Scientist: What is the target?

Colleague: A YdaS family helix-turn-helix protein from Parasutterella, possibly just one domain of it. The binder, an antibody Fv, sits on an arginine-rich stretch of helices and loops. Everything said here about structures and binding is computed, not measured.

Scientist: The target sequence is: MNLKDYCSFLKEAGVADPRRYLATELGLSKATINSYICGRRLISPENCLTLVNLSRGHLSCEELRPDIPWKFAQLDRSNAETGRLKKEIKQYLSCPGAEALTA

The starting Fv, numbered sequentially along each chain, is: VH: EVKLEESGGGLVQPGGSMKLSCAASGFDFDYSRMDWVRQSPEKGLEWVAEIDTEDDGAATNYAESVKGRFTISRDDSRSVVYLQMNNLKPEDTGIYYCTGQDMEYWGQGTTLTVSS VL: DIVLTQSPASLAVSLGQRATISCRASESILKDGAYQLNWFQQKAGQPPKFLIYAASRRLSGVPARFSGSGSGTDFSLIIHPVEEDDTAVYFCQQSYQKPYTFGGGTKLEIK

Modelled complex:
């Protein structure tokens, strides 16, 4: 799902203001979240990873930034930093909260 | 549909003041960073000022040519953005556009003429 | 400030042919894997209309005959096939860093 669809999901799940919620959780401005959803700012790779973690895998980097060759970027950056990021995503998806998002 | 409507332009003498307003509708104004952009034959399109949402602290940024003379402000409950312009100079002459959502939305503009 | 240099200043193109408008940035505008270069169309008596962002991405509702390309500091807006409605001035704009700056414009006429 894209970020706009995820905001709709959060609203149906009882989050009164999904964009404010995401801004608070990410340490970003509401205007930045709005620019990601409605405006012309592209989500940074770092914020893509954070959104994947926060959403418990409902979002994916390939859906958030389909123009970035995430698989080739990983191959080009096959180093400790890339491995660390993969571990963080995997750990995040293993949290108990991930099952709540799939229910 | 999205609508941005500027007002408050006109003729003013050098050294004078003018306040522009922009009424917004049809989008989530209280989540949108807003900008003023001006256009003149001599300078073309020129970004003037930006303001974040009130919930983001209404932080402002200005072009160097207008710093200290212009003040951008907003009222999110009324969906209006303002530009207070003081100590106006002939070089400030132009069409002033209100823009929203990273310059995706533009008003029709309001004309400011600074001339004696 | 990042200077955007457009060429040519004006361009006359036959109906149905290709128009190519160039924009060169004075320094890199690459951020997060995307060039922060935008294209606007301005018809006489109207505000600018946003056409293309991130160098090559069309906004919804922009016809496929408008395309953007480029890399490094050299960018192009391509209009093919040119239609009568395309008579306008075209501006590039960078959103990489403040102050956001615009190119000087390229006037397109249909001959």
């Amino acid at each position: 799902m894209n970020l706009k669809d995820y905001c709709s999901f959060l609203k149906e799940a009882g989050v009164a203001d999904p964009r404010r919620y995401l801004a608070t959780e990410l340490g970003l401005s509401k205007a930045t979240i709005n620019s990601y959803i409605c405006g012309r700012r592209l989500i940074s790779p770092e914020n893509c990873l954070t959104l994947v973690n926060l959403s418990r895998g409902h979002l994916s980097c390939e859906e958030l930034r389909p123009d970035i060759p995430w698989k080739f970027a990983q191959l080009d950056r096959s180093n400790a930093e890339t491995g660390r990021l993969k571990k963080e995503i995997k750990q995040y998806l293993s949290c108990p909260g991930a099952e709540a998002l799939t229910a | 549909e999205v609508k941005l409507e500027e007002s408050g332009g006109g003729l003013v003498q050098p050294g004078g003041s003018m306040k522009l307003s922009c009424a917004a509708s049809g989008f989530d104004f209280d989540y949108s960073r807003m900008d003023w952009v001006r256009q003149s034959p001599e300078k073309g399109l020129e970004w003037v000022a930006e303001i974040d949402t009130e919930d983001d602290g209404a932080a402002t940024n200005y072009a160097e040519s207008v710093k200290g003379r212009f003040t951008i402000s907003r009222d999110d409950s009324r969906s209006v953005v303002y530009l207070q312009m003081n100590n106006l100079k002939p070089e400030d002459t132009g069409i002033y556009y209100c823009t929203g959502q990273d310059m995706e939305y533009w008003g029709q503009g309001t004309t400011l003429t600074v001339s004696s | 400030d990042i200077v955007l240099t457009q060429s040519p200043a004006s361009l006359a193109v036959s109906l149905g042919q290709r128009a190519t408008i160039s924009c060169r940035a004075s320094e890199s505008i690459l951020k997060d894997g995307a060039y922060q270069l935008n294209w606007f169309q301005q018809k006489a008596g109207q505000p600018p209309k946003f056409l293309i962002y991130a160098a090559s991405r069309r906004l919804s509702g922009v016809p496929a005959r408008f395309s953007g390309s480029g890399s490094g500091t050299d960018f192009s807006l391509i209009i093919h096939p040119v239609e009568e409605d395309d008579t306008a001035v075209y501006f590039c704009q960078q959103s990489y860093q403040k102050p956001y700056t615009f190119g000087g414009g390229t006037k397109l006429e249909i001959k």

Which residues form the site?

Colleague: Mainly Asp17, Arg19, the run from Ser29 to Pro45, and Arg65 to Pro69. Binder residues are always called heavy or light here; all others are the target's.

Scientist: What do heavy D30N and E50L do together?

Colleague: Predicted binding is weaker. Heavy position 30 only grazes Lys30 either way, and heavy 50 has no steady contact. Elsewhere, heavy Arg33 loses Ser29 and Ala31. Removing two acids may suit this basic site poorly, but the direct contacts don't explain it.

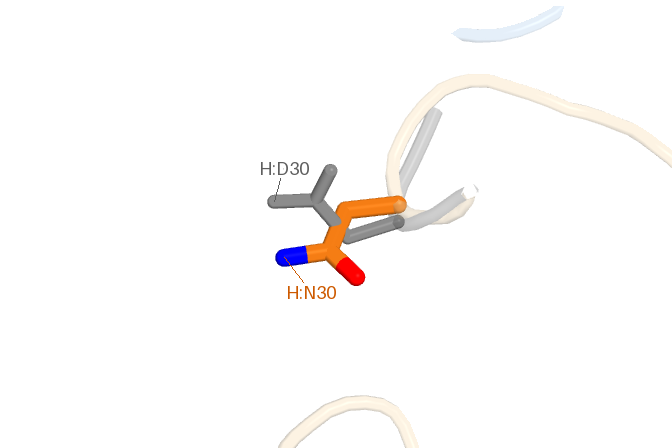
Heavy D30N, with no target residue near enough to draw; close-ups show old side chains gray, new ones orange and target residues blue. In every panel, a dashed line is a polar contact in that particular model; only those that persist from model to model count as bonds in the text.

Scientist: And heavy D102G?

Colleague: It is a poorer predicted binder. The aspartate hydrogen-bonds to Ser35 and lies against Arg40. Glycine keeps neither contact and may also loosen the CDR-H3 loop.

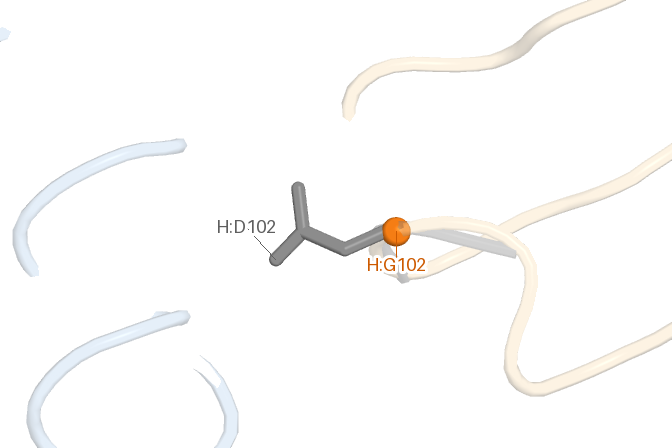
Heavy D102G, with no target residue near enough to draw.

Scientist: What about light Y53H, in the framework?

Colleague: Predicted binding is about unchanged. Tyrosine rests against Arg40, whereas histidine hydrogen-bonds to it and to the Gly39 backbone, apparently an even trade. The starting design remains the running best.

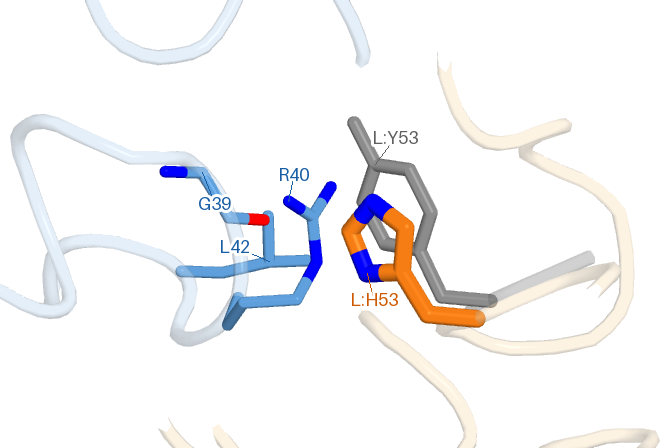
Light Y53H with target Gly39, Arg40 and Leu42.

Scientist: Heavy Y31V with light Y100R?

Colleague: The modelled interaction gets weaker. Heavy Tyr31 hydrogen-bonds to Asp17 and touches Arg19, Lys30 and Asn34; the shorter valine reaches only Arg19 and Asn34. Light Arg100 brings positive charge near Arg41, which tyrosine merely brushed. Either substitution could be responsible.

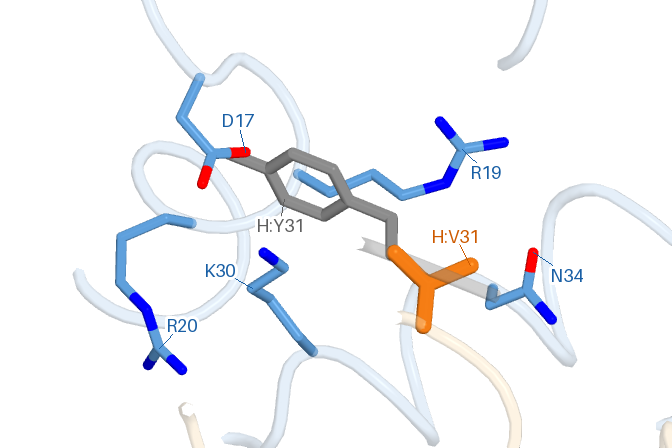
Heavy Y31V with target Asp17, Arg19, Arg20, Lys30 and Asn34.

Scientist: What if heavy E104D shortens that acid?

Colleague: Predicted binding stays much the same. Both acids form a salt bridge with Arg40, so length seems to matter little.

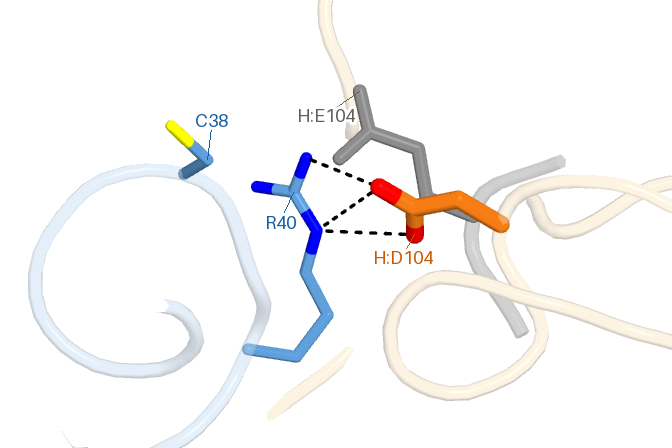
Heavy E104D with target Cys38 and Arg40.

Scientist: How does heavy E54D fare alongside light Y53H?

Colleague: This variant is predicted to bind better and becomes the running best. Light His53 again bonds to Gly39 and Arg40. Neither acid at heavy 54 makes steady contact, but its neighbours shift: heavy Asp52 replaces heavy Arg33 in bonding to Ser29, and heavy Thr53 meets Lys30 and Ala31. Since light Y53H alone was neutral, the gain may come from heavy E54D or from the pairing.

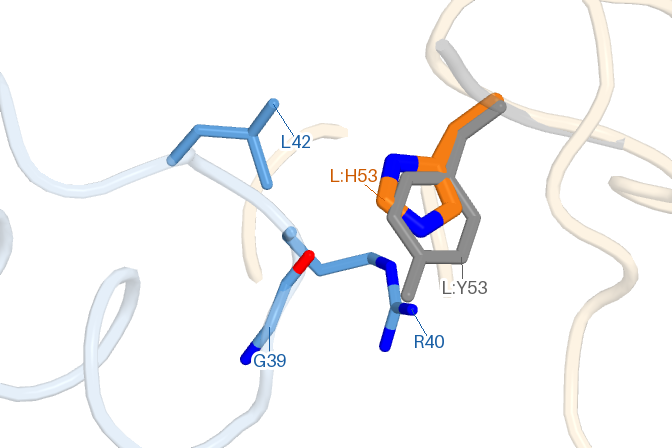
Light Y53H with target Gly39, Arg40 and Leu42.

Scientist: On that background, heavy R33Y?

Colleague: Predicted binding is improved, and the substitution is kept. The arginine sat near the like-charged Arg41. Tyrosine lies against Ala31, Thr32 and Arg41 and hydrogen-bonds to the latter two, while heavy Glu50 gains a salt bridge with Arg41. A likely repulsion gives way to a polar ring that fits.

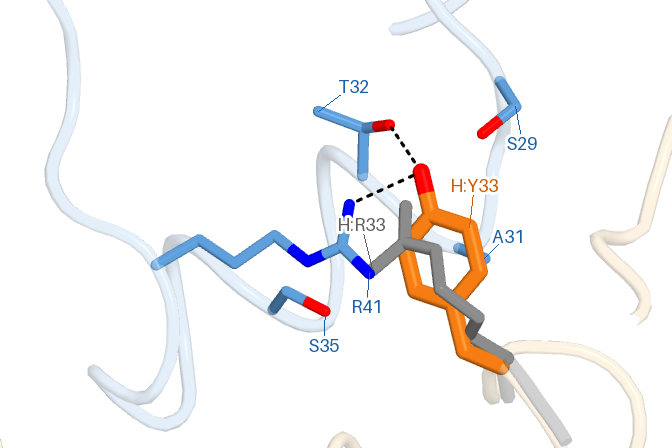
Heavy R33Y with target Ser29, Ala31, Thr32, Ser35 and Arg41.

Scientist: Then heavy Y33P?

Colleague: It is predicted to bind far worse. Proline touches only Ala31, so both hydrogen bonds go, as does the heavy Glu50 salt bridge. Simply lacking positive charge appears insufficient here, and proline may also distort the loop.

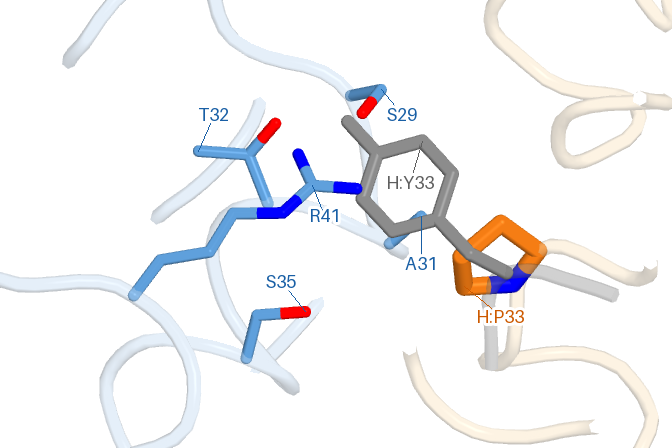
Heavy Y33P with target Ser29, Ala31, Thr32, Ser35 and Arg41.

Scientist: Heavy T53S plus light G33W?

Colleague: The modelled interaction gets stronger, making this the running best. Heavy Ser53 keeps threonine's contacts with Lys30 and Ala31 and adds hydrogen bonds to their backbone. Where light Gly33 only skimmed the target, tryptophan covers Ile68, Pro69 and Ala73, a nonpolar patch suited to a large ring. Either or both may contribute.

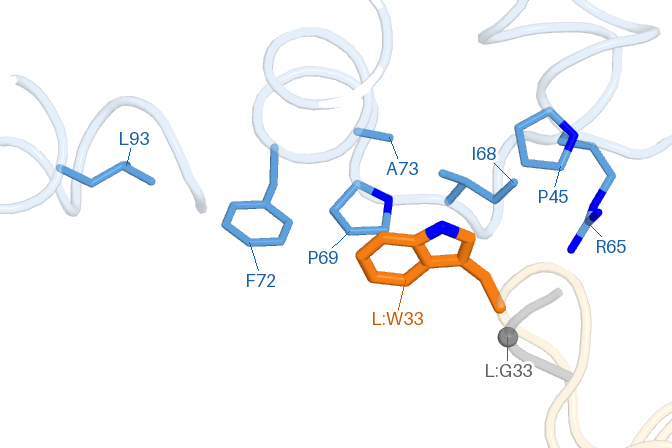
Light G33W with target Pro45, Arg65, Ile68, Pro69, Phe72, Ala73 and Leu93.

Scientist: Suppose heavy Y31I and Y33I replace both tyrosines?

Colleague: Predicted binding is much weaker. Heavy Ile31 keeps Arg19, Lys30 and Asn34 but loses Asp17. Heavy Ile33 retains Ala31 but loses Thr32 and Arg41. Isoleucine lacks tyrosine's reach and hydroxyl, which probably matters, though the two losses can't be separated.

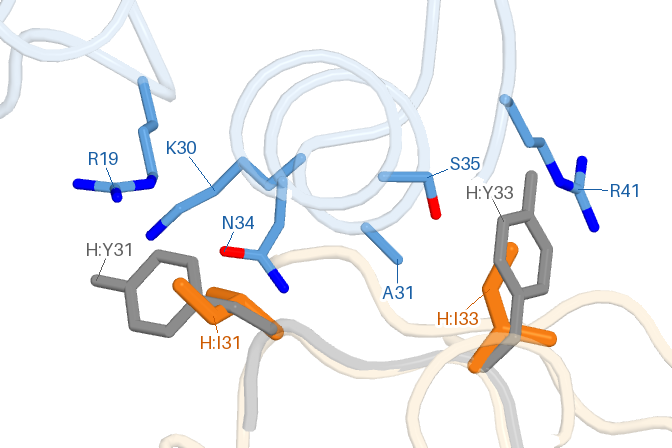
Heavy Y31I and Y33I with target Arg19, Lys30, Ala31, Asn34, Ser35 and Arg41.

Scientist: And heavy Y31T with E50S?

Colleague: That is a far poorer predicted binder. Threonine has a hydroxyl but seems too short, losing Asp17 and Arg19. Heavy Ser50 gives up the Arg41 salt bridge, so both ring and charge could be missed.

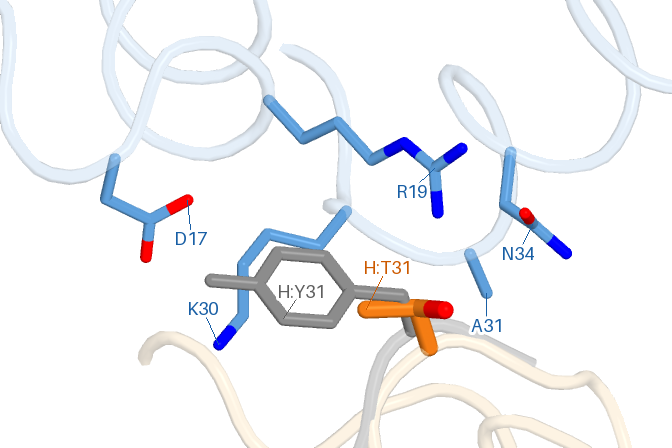
Heavy Y31T with target Asp17, Arg19, Lys30, Ala31 and Asn34.

Scientist: What happens with heavy D30T and D52H?

Colleague: Predicted binding is sharply reduced. Heavy 30 still only grazes Lys30. Heavy His52 loses aspartate's hydrogen bond to Ser29, and heavy Ser53 loses Lys30. The bulkier histidine may disturb that loop, but two negative charges also disappear.

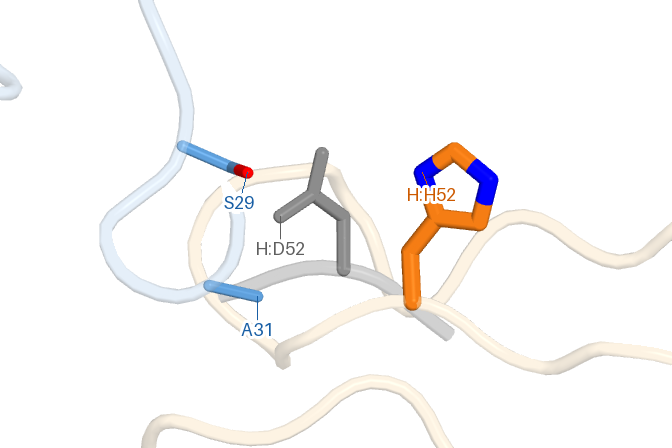
Heavy D52H with target Ser29 and Ala31.

Scientist: Heavy Q101E, with light H53Y restoring the tyrosine?

Colleague: The variant is predicted to bind worse. Heavy Gln101 hydrogen-bonds to Asn34 and touches Cys38, while glutamate, whose side chain cannot donate such a bond, hardly engages. Light Tyr53 still rests on Arg40 but loses Leu42 and histidine's backbone bonds to Gly39 and Arg40. The cost could lie with either.

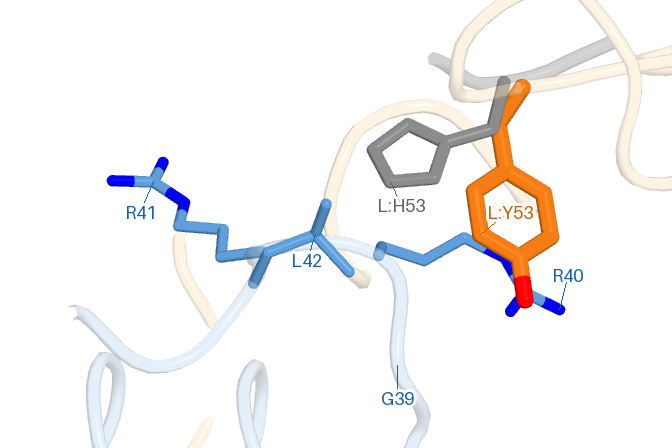
Light H53Y with target Gly39, Arg40, Arg41 and Leu42.

Scientist: What about light D32V and H53R?

Colleague: It is a much poorer predicted binder, and its placement is too uncertain to describe new contacts. Light Asp32 had touched Ser44 and Pro45, with a backbone bond to Arg65. Losing that acid or putting arginine beside Arg40 might hurt, but that is conjecture.

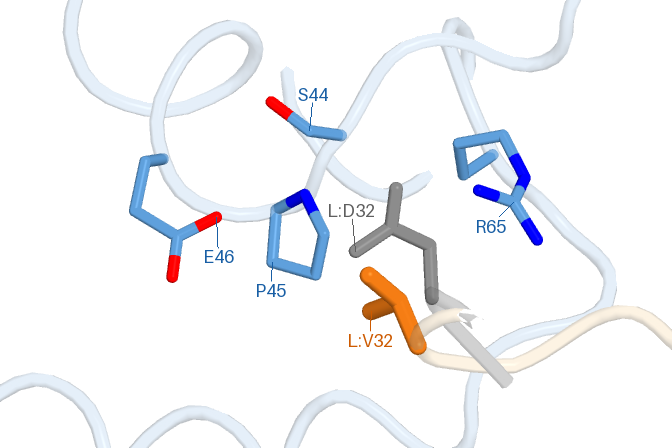
Light D32V, overlaid on the running best's pose, with target Ser44, Pro45, Glu46 and Arg65.

Scientist: How does heavy E104D do in the current running best?

Colleague: Again predicted binding is essentially unchanged. Aspartate preserves the salt bridge to Arg40, and the substitution is not kept.

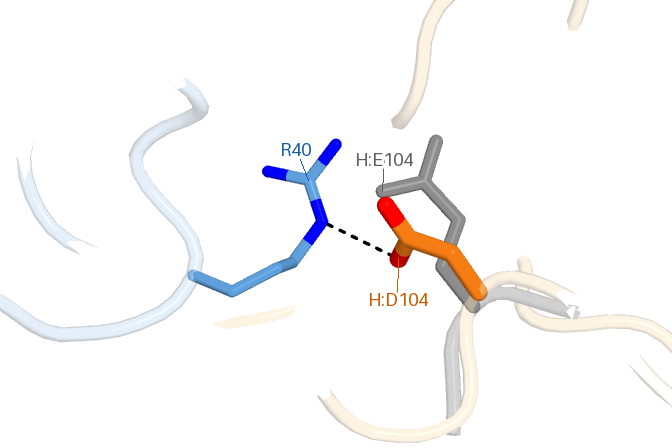
Heavy E104D with target Arg40.

Scientist: And heavy D55E?

Colleague: The modelled interaction is about as strong. Aspartate touches Ser29 and bonds to the Lys30 backbone, whereas glutamate only brushes Lys30. Those contacts seem dispensable, at least with the charge retained. The running best stands.

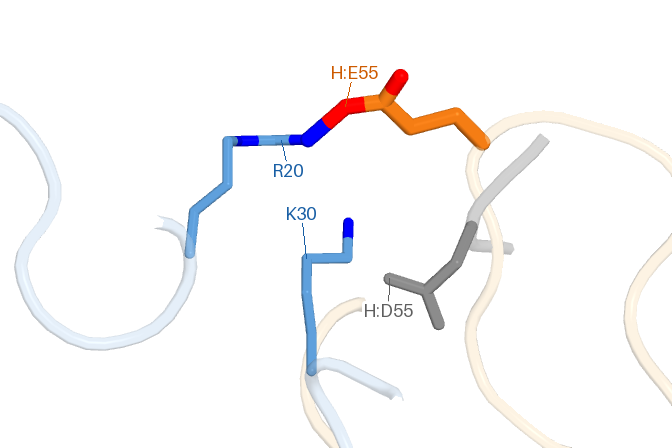
Heavy D55E with target Arg20 and Lys30.

Scientist: Light H53E?

Colleague: Predicted binding holds about level, so histidine stays. Glutamate exchanges the backbone bonds and Leu42 contact for a salt bridge with Arg40, and light Arg57 picks up the Gly39 backbone. These plausibly compensate.

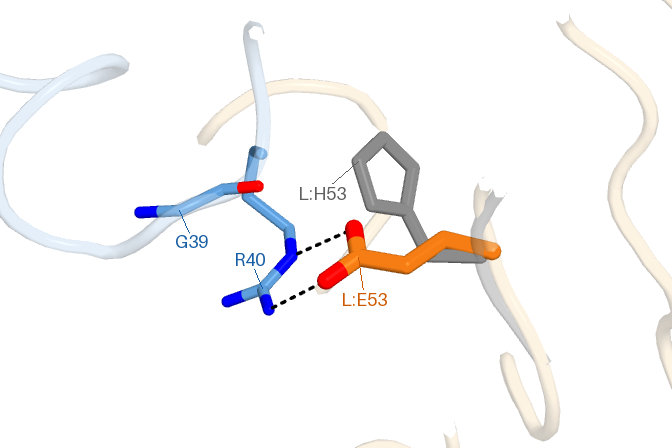
Light H53E with target Gly39 and Arg40.

Scientist: Which design is best overall?

Colleague: The one carrying heavy R33Y, T53S and E54D with light G33W and Y53H. It is predicted to bind far better than the start, with a confidently modelled interface.

Its sequence is: VH: EVKLEESGGGLVQPGGSMKLSCAASGFDFDYSYMDWVRQSPEKGLEWVAEIDSDDDGAATNYAESVKGRFTISRDDSRSVVYLQMNNLKPEDTGIYYCTGQDMEYWGQGTTLTVSS VL: DIVLTQSPASLAVSLGQRATISCRASESILKDWAYQLNWFQQKAGQPPKFLIHAASRRLSGVPARFSGSGSGTDFSLIIHPVEEDDTAVYFCQQSYQKPYTFGGGTKLEIK

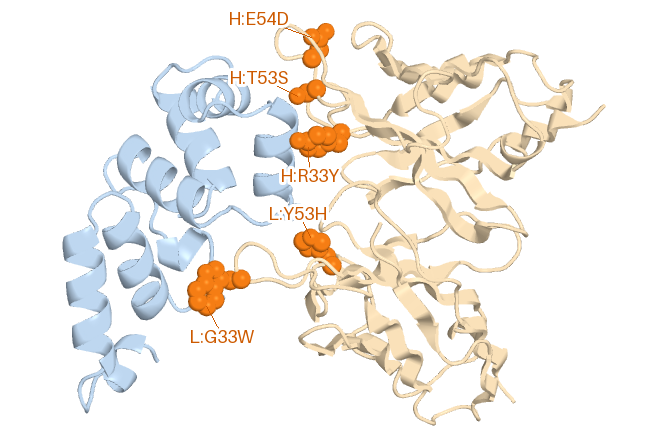
The final complex, target pale blue and binder pale orange, with side chains that differ from the start as orange spheres.

Scientist: So what does this target want from a binder?

Colleague: The predictions favor acids and polar rings around its arginines. The clearest single gain is tyrosine at heavy 33, bonding to Thr32 and Arg41. Heavy Asp102 also matters, engaging Ser35, Arg40 and Arg41. Heavy Glu50 pairs with Arg41, heavy Asp28 with Arg19, and either acid at heavy 104 with Arg40.

With less certainty, because these changed in pairs, they favor tyrosine at heavy 31 reaching Asp17, small polar residues at heavy 52 and 53 against Ser29 to Ala31, glutamine at heavy 101, and tryptophan at light 33 over Ile68, Pro69 and Ala73. Light 53 tolerates histidine or glutamate.

They argue against shrinking the two heavy tyrosines, stripping acids from the interface, or placing positive charge beside Arg40 and Arg41.